# Minibinder changes at a strand of the Corynebacterium AMIN-like protein

A tyrosine stands out at this site, in the loop just past an exposed β-strand, and a proline-rich loop lies on the strand's flank. The target is an AMIN-like domain-containing (lipo)protein from Corynebacterium, possibly one domain of it. All structures and effects on binding here come from a prediction model, and none is measured.

Target sequence: MIPIGMIVGNYDDYDQVTINFAGTNTPEWTAEYIDNPTQQGSGRPIKYDGDHALNLYIKNVAMPFEVGRDDPNLSPVPGIGSAVSEVRSGGTFEGQAQFVIGLKDSKHPYKVHTEQNPTRLIIDVQH

Starting binder, 66 residues: RKRVDINMVSPRFETGAEVIAFARQMGYPDAVEAHLISSTPDSITYDVIMADGDIHRFRFLLAARR

Predicted starting complex, target first:
Amino acid sequence: MIPIGMIVGNYDDYDQVTINFAGTNTPEWTAEYIDNPTQQGSGRPIKYDGDHALNLYIKNVAMPFEVGRDDPNLSPVPGIGSAVSEVRSGGTFEGQAQFVIGLKDSKHPYKVHTEQNPTRLIIDVQH
Amino acid sequence: RKRVDINMVSPRFETGAEVIAFARQMGYPDAVEAHLISSTPDSITYDVIMADGDIHRFRFLLAARR
């Protein structure tokens, strides 16, 4: 599977980040707060808009060319609610995709789950 | 009820039908109507009506290389 997009939604009680995938596999993910995120492999800093960064790692990601797809547009998406400042791609390294979610003010509580049809990883960040 | 506000990057759409198809592809399979709210060189905003009547306001950010 490959990431094809990022969405930020503003709901009543949370901001929702969605990572969209092409493919039918269930995403295997990890998430943790790391305020000074770095690119995988190079170790270069990843700059983000926000006071804290939630780092999301997804395994078993292919490169677009490996599945006959054009490169997706993963330009940063600004937040539209009170918790998420932005979401941006950290790239894919050795089959692991990285996303950085910039948060406003604090390390908000969050929950992560997956949905299918289409395949997506959903992060609900509490207000 | 509440309105859900959605940001995402997308190509420029010419029709509401294209908006519905894209929304379904991006995780909103229940999208059934799309009504243009505003259009600027950098973004297009639609109200997308879900099958149950809920309204999601999508702000489509049109990618530019800068």

The binder's first strand pairs with the target's strand at Val8 and Asn10, ahead of the target's Tyr11. The proline-rich loop spans target residues Asn73 to Ile80. Each design changes the template, which is the best binder so far, and is compared with it.

## Lys2 to Arg

Lys2, in the binder's opening loop, rests against the target's Asp12. With Arg there, the design is about as likely to bind, by the model, and the template stays. Arg keeps the positive charge but makes no lasting contact, which suggests that the contact with Asp12 contributes little.

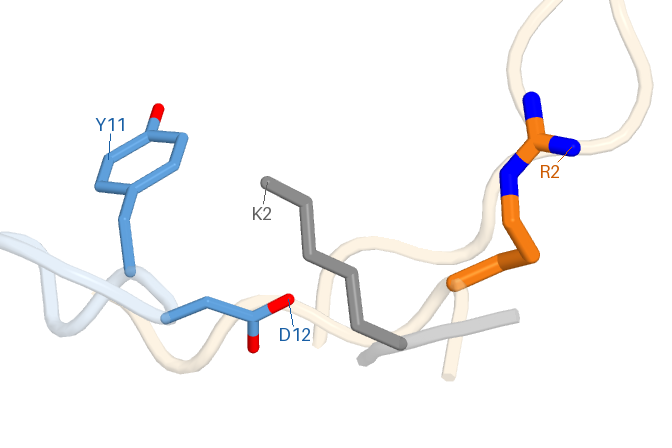
Lys2 to Arg near the target's Tyr11 and Asp12, with the old side chain gray, the new one orange and target residues blue. Throughout, dashed lines are the polar contacts of just the one model drawn; the text goes by what most predictions agree on, which may be fewer bonds.

## Val4 to Met

Binder Val4, just before the first strand, packs against the target's Tyr11. The model finds the Met design less likely to bind, so Val stays. Met still reaches Tyr11, and the contacts do not explain the drop. A compact, branched side chain may sit against the ring at less cost than a long, flexible one.

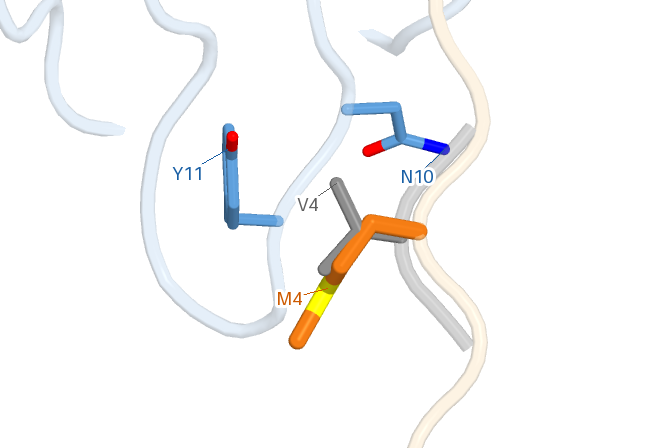
Val4 to Met beside the target's Asn10 and Tyr11.

## Val9 to Arg

Val9, on the binder's first strand, touches the target's Asn73. Arg makes the design more likely to bind, by the model, and it becomes the template. The new side chain lies against the target's Ser75 and hydrogen-bonds to the backbone of Ser75 and Pro76. Arg probably suits this loop because it is long and can donate hydrogen bonds to exposed carbonyls, which Val cannot.

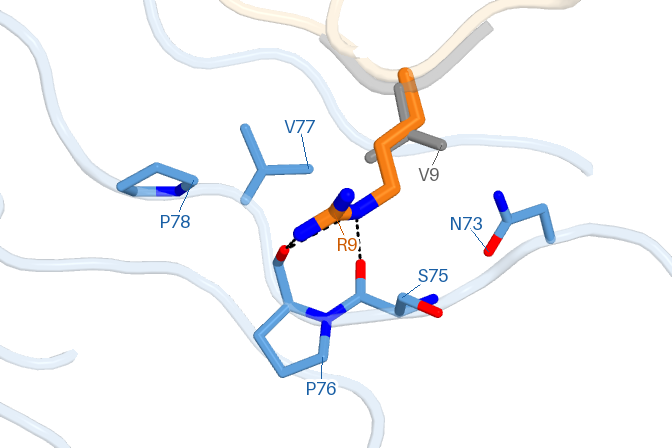
Val9 to Arg with the target's Asn73, Ser75, Pro76, Val77 and Pro78.

## Ile6 to Tyr, Arg9 to Val, Gln25 to Thr and Gly27 to Trp

On the binder's first strand, Ile6 grazes the target from Ile7 to Tyr11, and Arg9 bonds to the backbone of the target's Ser75 and Pro76. Binder Gln25, in the first helix, brushes the target's Ile4 and Pro118, while Gly27 in the next loop lies near the target's Asn20, Pro118 and Arg120. By the model, this design is far less likely to bind, and it is dropped.

Tyr6 packs on the target's Ile7, Gly9 and Tyr11 and hydrogen-bonds to Tyr11. Trp27 meets the target's Arg120, and Thr25 hardly touches anything. Val9 contacts the target's Ser75 and Val77 without hydrogen bonds, and binder Lys2 leaves Asp12. Losing Arg9 plausibly accounts for part of the drop, but no change is isolated.

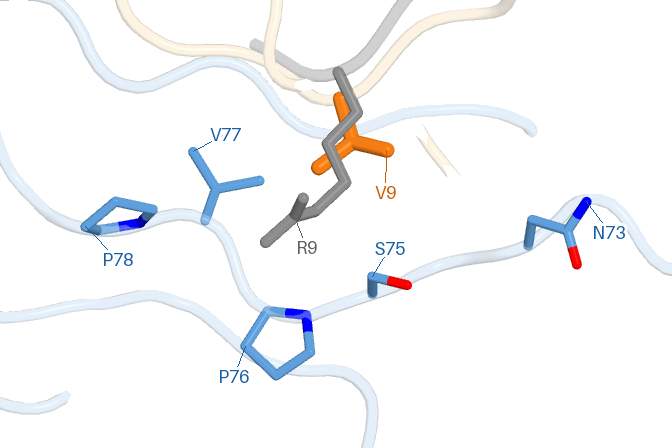
Arg9 to Val with the target's Asn73 and Ser75 to Pro78.

## Arg65 to Pro

Arg65, in the binder's tail, has no stable contact with the target. The predicted likelihood of binding is essentially unchanged with Pro, and the template stays. Pro makes no contact either, so charge and flexibility seem to matter little here.

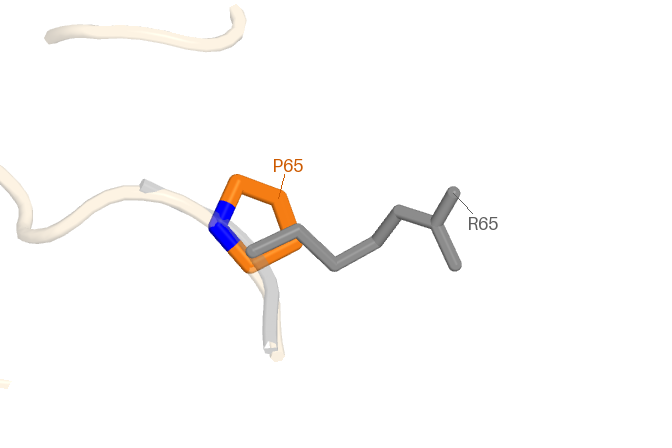
Arg65 to Pro, with no target residue close enough to draw.

## Asp5 to Asn, Met8 to Val, Met26 to Gln and Tyr28 to Ile

Binder Asp5 pairs backbone to backbone with the target's Asn10 and touches Ile80. Binder Met8, on the same strand, and Met26, on the helix, both pack against the target's Ile7. Met26 also rests on the target's Asn20 and bonds to it through its own backbone. The binder's loop residue Tyr28 skims the target's Ile7 and Tyr11. Together the changes leave a design that the model rates much less likely to bind, and none is kept.

Most contacts survive. Asn5 and Val8 keep theirs, Gln26 touches Ile7 and hydrogen-bonds to Asn20, and binder Arg9 adds the target's Val77, although Ile28 has no steady partner. Smaller or more polar side chains may cover the target's Ile7 less well, but the four effects cannot be separated.

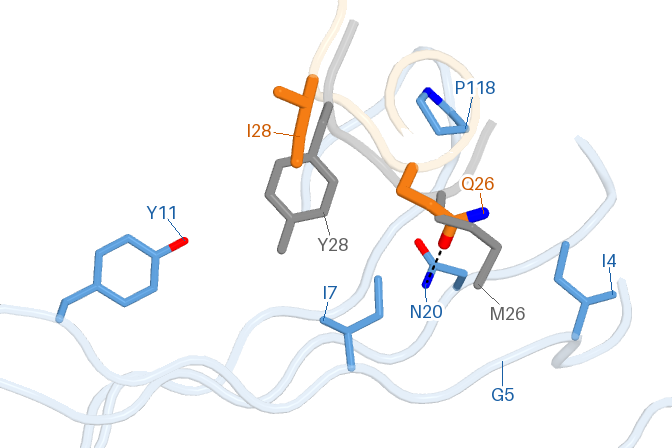
Met26 to Gln and Tyr28 to Ile among the target's Ile4, Gly5, Ile7, Tyr11, Asn20 and Pro118.

## Gln25 to Met

Gln25, on the binder's helix, lightly touches the target's Ile4 and Pro118. Met leaves the design no more or less likely to bind, by the model, so Gln stays. Met only brushes Pro118, apparently too far out to exploit its hydrophobicity. Elsewhere, binder Met26 gains the target's Gly5, and binder Arg9 gains Asn73 while losing its bond to Ser75.

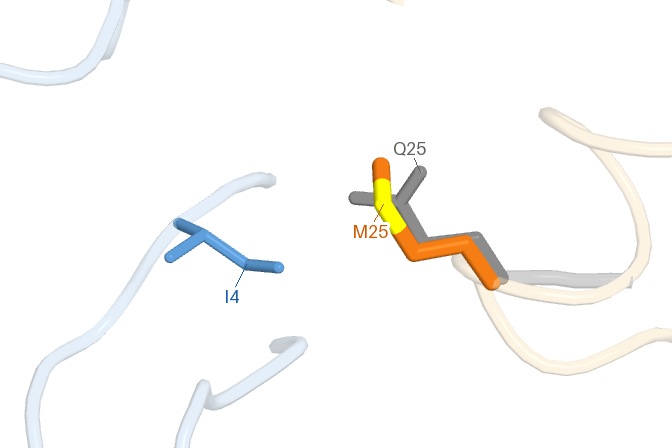
Gln25 to Met near the target's Ile4.

## Asp5 to Pro

Binder Asp5 takes part in the strand pairing with the target's Asn10 and packs on Ile80. With Pro, the design is far less likely to bind, by the model, and is set aside. No reliable pose emerges, so its contacts are unknown. Proline lacks a backbone amide hydrogen and fits poorly in strands, so it probably disrupts the pairing.

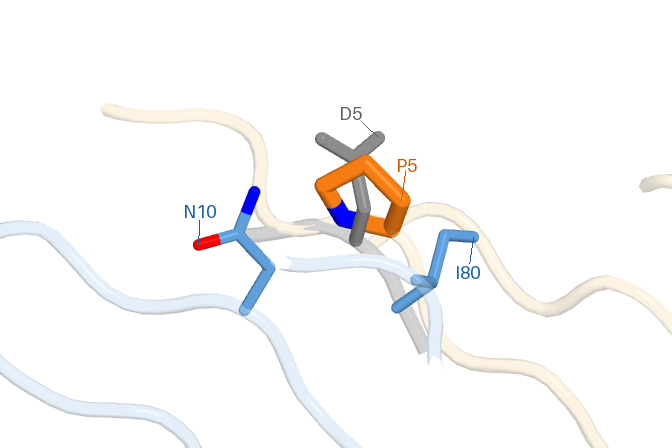
Asp5 to Pro, overlaid on the template's pose, with the target's Asn10 and Ile80.

## Asp5 to Tyr, Arg9 to Val, Ile20 to Val and Met26 to Phe

On the binder's strand, Asp5 meets the target's Asn10 and Ile80, and Arg9 meets Ser75 and Pro76. On its helix, Ile20 has no regular contact, and Met26 lies on the target's Ile7 and Asn20. The model judges the combination less likely to bind, and the template is retained.

Tyr5 keeps the Asp contacts, and Val20 stays clear of the target. Val9 touches the target's Asn73 without bonding to the loop, while Phe26 trades the target's Ile7 for Ile4. Either loss could explain the result.

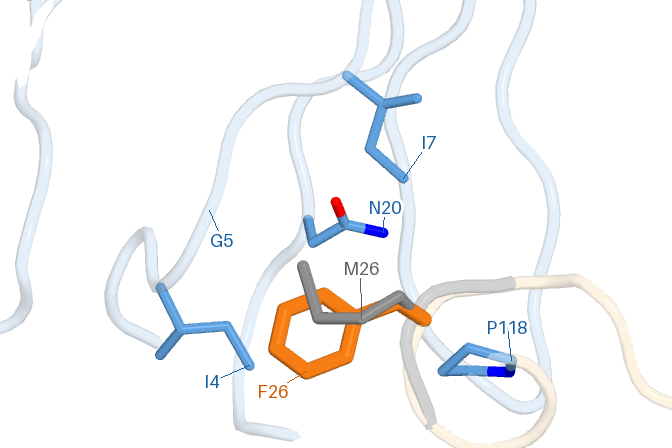
Met26 to Phe with the target's Ile4, Gly5, Ile7, Asn20 and Pro118.

## Asn7 to Met

Asn7, midway along the binder's first strand, pairs with the backbone of the target's Val8, hydrogen-bonds to the backbone of Pro78 and touches Ile80. The Met design is more likely to bind, by the model, and takes over as the template. The pairing persists, and Met gives up the Pro78 bond to pack on the target's Val77, Pro78 and Ile80. These form a nonpolar patch, and covering it appears to be worth more than the polar contact.

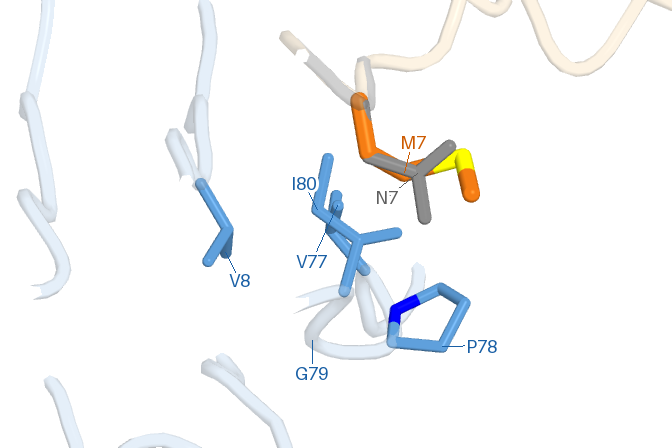
Asn7 to Met with the target's Val8 and Val77 to Ile80.

## Met26 to Phe

In this template, the binder's helix residue Met26 packs on the target's Gly5, Ile7 and Asn20. Phe alone makes the design less likely to bind, by the model, and Met stays. The ring keeps the Asn20 contacts, including the backbone bond, but meets the target's Ile4 in place of Gly5 and Ile7. Binder Ile6 also loses the target's Tyr11. A rigid ring probably cannot follow this surface as Met does.

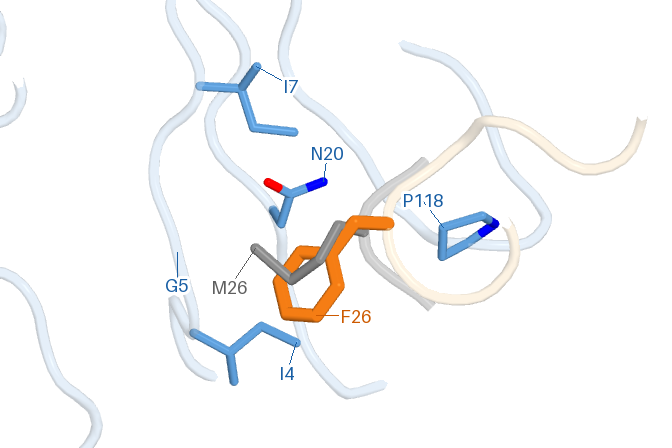
Met26 to Phe beside the target's Ile4, Gly5, Ile7, Asn20 and Pro118.

## Asp5 to Tyr

Binder Asp5 still pairs with the target's Asn10 and rests on Ile80. For the model, Tyr is about as likely to bind, and the template is unchanged. Both contacts remain despite the very different side chain, which suggests that the backbone does most of the work.

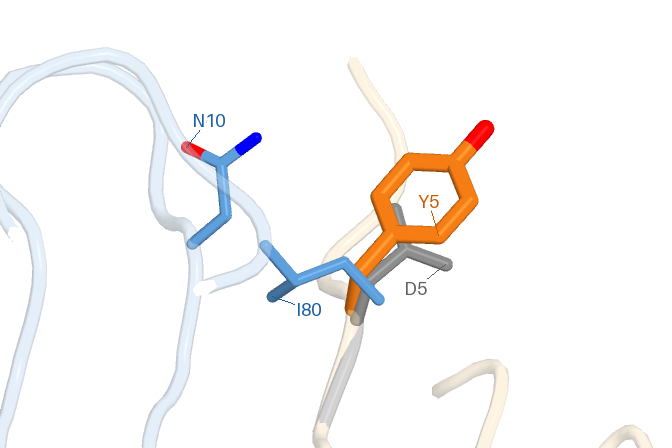
Asp5 to Tyr beside the target's Asn10 and Ile80.

## Arg9 to Ile

Binder Arg9 hydrogen-bonds to the backbone of the target's Ser75 and Pro76. Ile yields a design the model considers less likely to bind, so Arg is kept. Ile only skims the target's Asn73 and Ser75 to Val77. Like Val, it has no side-chain donor, supporting the idea that this part of the loop favors a long, polar partner.

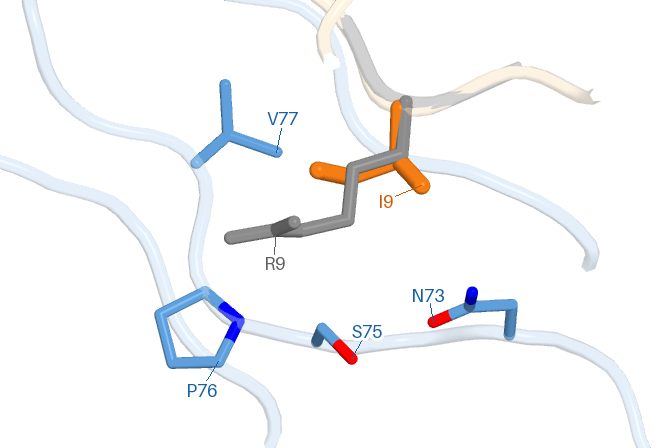
Arg9 to Ile with the target's Asn73, Ser75, Pro76 and Val77.

## Asp5 to Glu

Binder Asp5 contacts the target's Asn10 through its backbone and packs on Ile80. Lengthening it to Glu makes no real difference to how likely the design is to bind, by the model, and Asp stays. Glu preserves the pairing but loses Ile80, so that contact seems dispensable at this position.

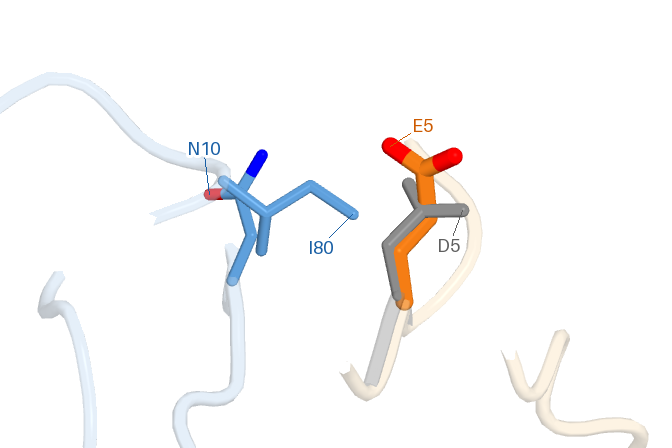
Asp5 to Glu with the target's Asn10 and Ile80.

## Asp5 to Tyr, Ala51 to Lys, Ala63 to Asn and Ala64 to Pro

Binder Asp5 touches the target's Asn10 and Ile80, whereas the three alanines sit in binder loops without persistent target contacts. By the model, this design is more likely to bind, and it becomes the template with all four changes.

Tyr5 retains the Asp contacts, Asn63 hydrogen-bonds to the target's Asn73, and Lys51 and Pro64 stay off the target. Since Tyr5 alone is neutral, the gain probably involves the loop changes. The new bond is one candidate, and stiffening of the tail by Pro64 is another, but neither is tested alone.

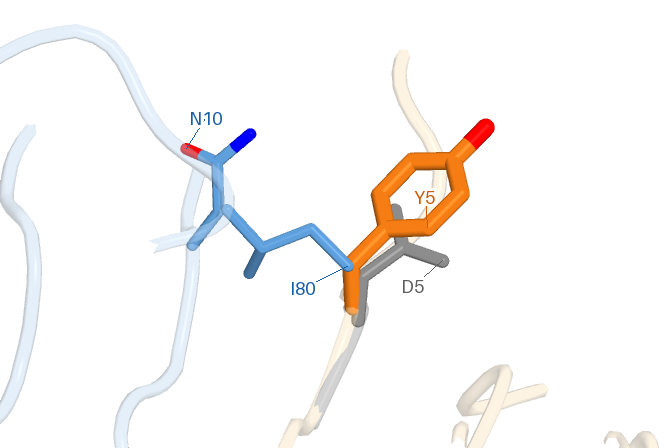
Asp5 to Tyr next to the target's Asn10 and Ile80.

## Arg1 to Lys, Met8 to Phe, Gly27 to Glu and Leu61 to Met

The binder's Arg1 grazes the target's Asp12, and its Met8 packs on Ile7. In this template, the backbone of binder Gly27 bonds to the target's Arg120, and Leu61, on the binder's fourth strand, rests on the target's Pro78. The model makes this design far less likely to bind, and the template stands. It gives no trustworthy pose from which to read contacts. Phe8 might crowd the target's Ile7, or Glu27 might strain a turn suited to glycine, but the cause is unresolved.

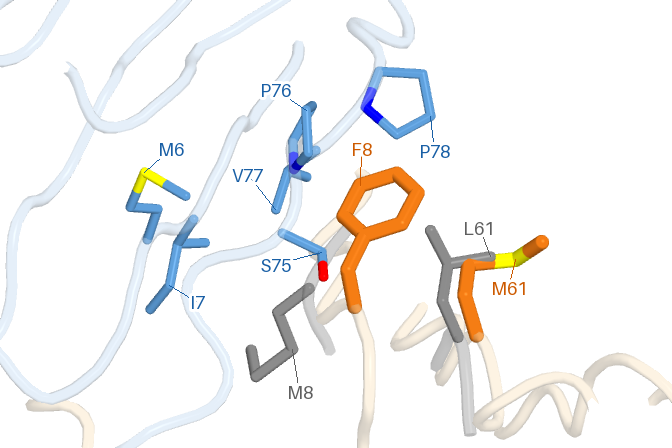
Met8 to Phe and Leu61 to Met, overlaid on the template's pose, with the target's Met6, Ile7 and Ser75 to Pro78.

## The best design

Final binder: RKRVYIMMRSPRFETGAEVIAFARQMGYPDAVEAHLISSTPDSITYDVIMKDGDIHRFRFLLNPRR

This design carries Asp5 to Tyr, Asn7 to Met, Val9 to Arg, Ala51 to Lys, Ala63 to Asn and Ala64 to Pro. By the model, it is far more likely to bind than the starting binder, and its interface is predicted with confidence.

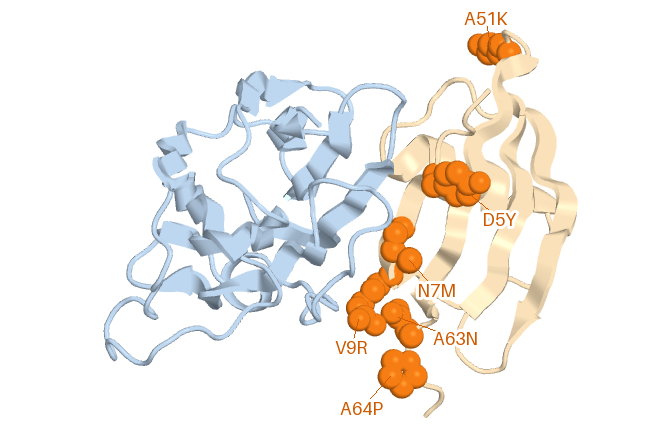
The final complex, with the target pale blue, the binder pale orange and side chains that differ from the start as orange spheres.

## What the target wants

The predictions favor a binder strand that pairs, through positions 5 and 7, with the target's Val8 and Asn10. Position 5 accepts Asp, Glu or Tyr, but proline should be avoided. The proline-rich loop calls for two kinds of side chain: a hydrophobic Met at binder position 7 for the target's Val77, Pro78 and Ile80, and Arg at position 9, in preference to Val or Ile, for the backbone of Ser75 and Pro76.

Around this core, the model prefers Val to Met at binder position 4, against the target's Tyr11, and Met to Phe at position 26, against the target's Ile7 and Asn20. Binder Ile6, Met8, Gly27 and Leu61 also contact the target and are safest kept, although they are only ever changed in groups. Binder Asn63 offers a bond to the target's Asn73 whose separate value is unknown. The single changes at binder positions 2, 25 and 65 make little predicted difference.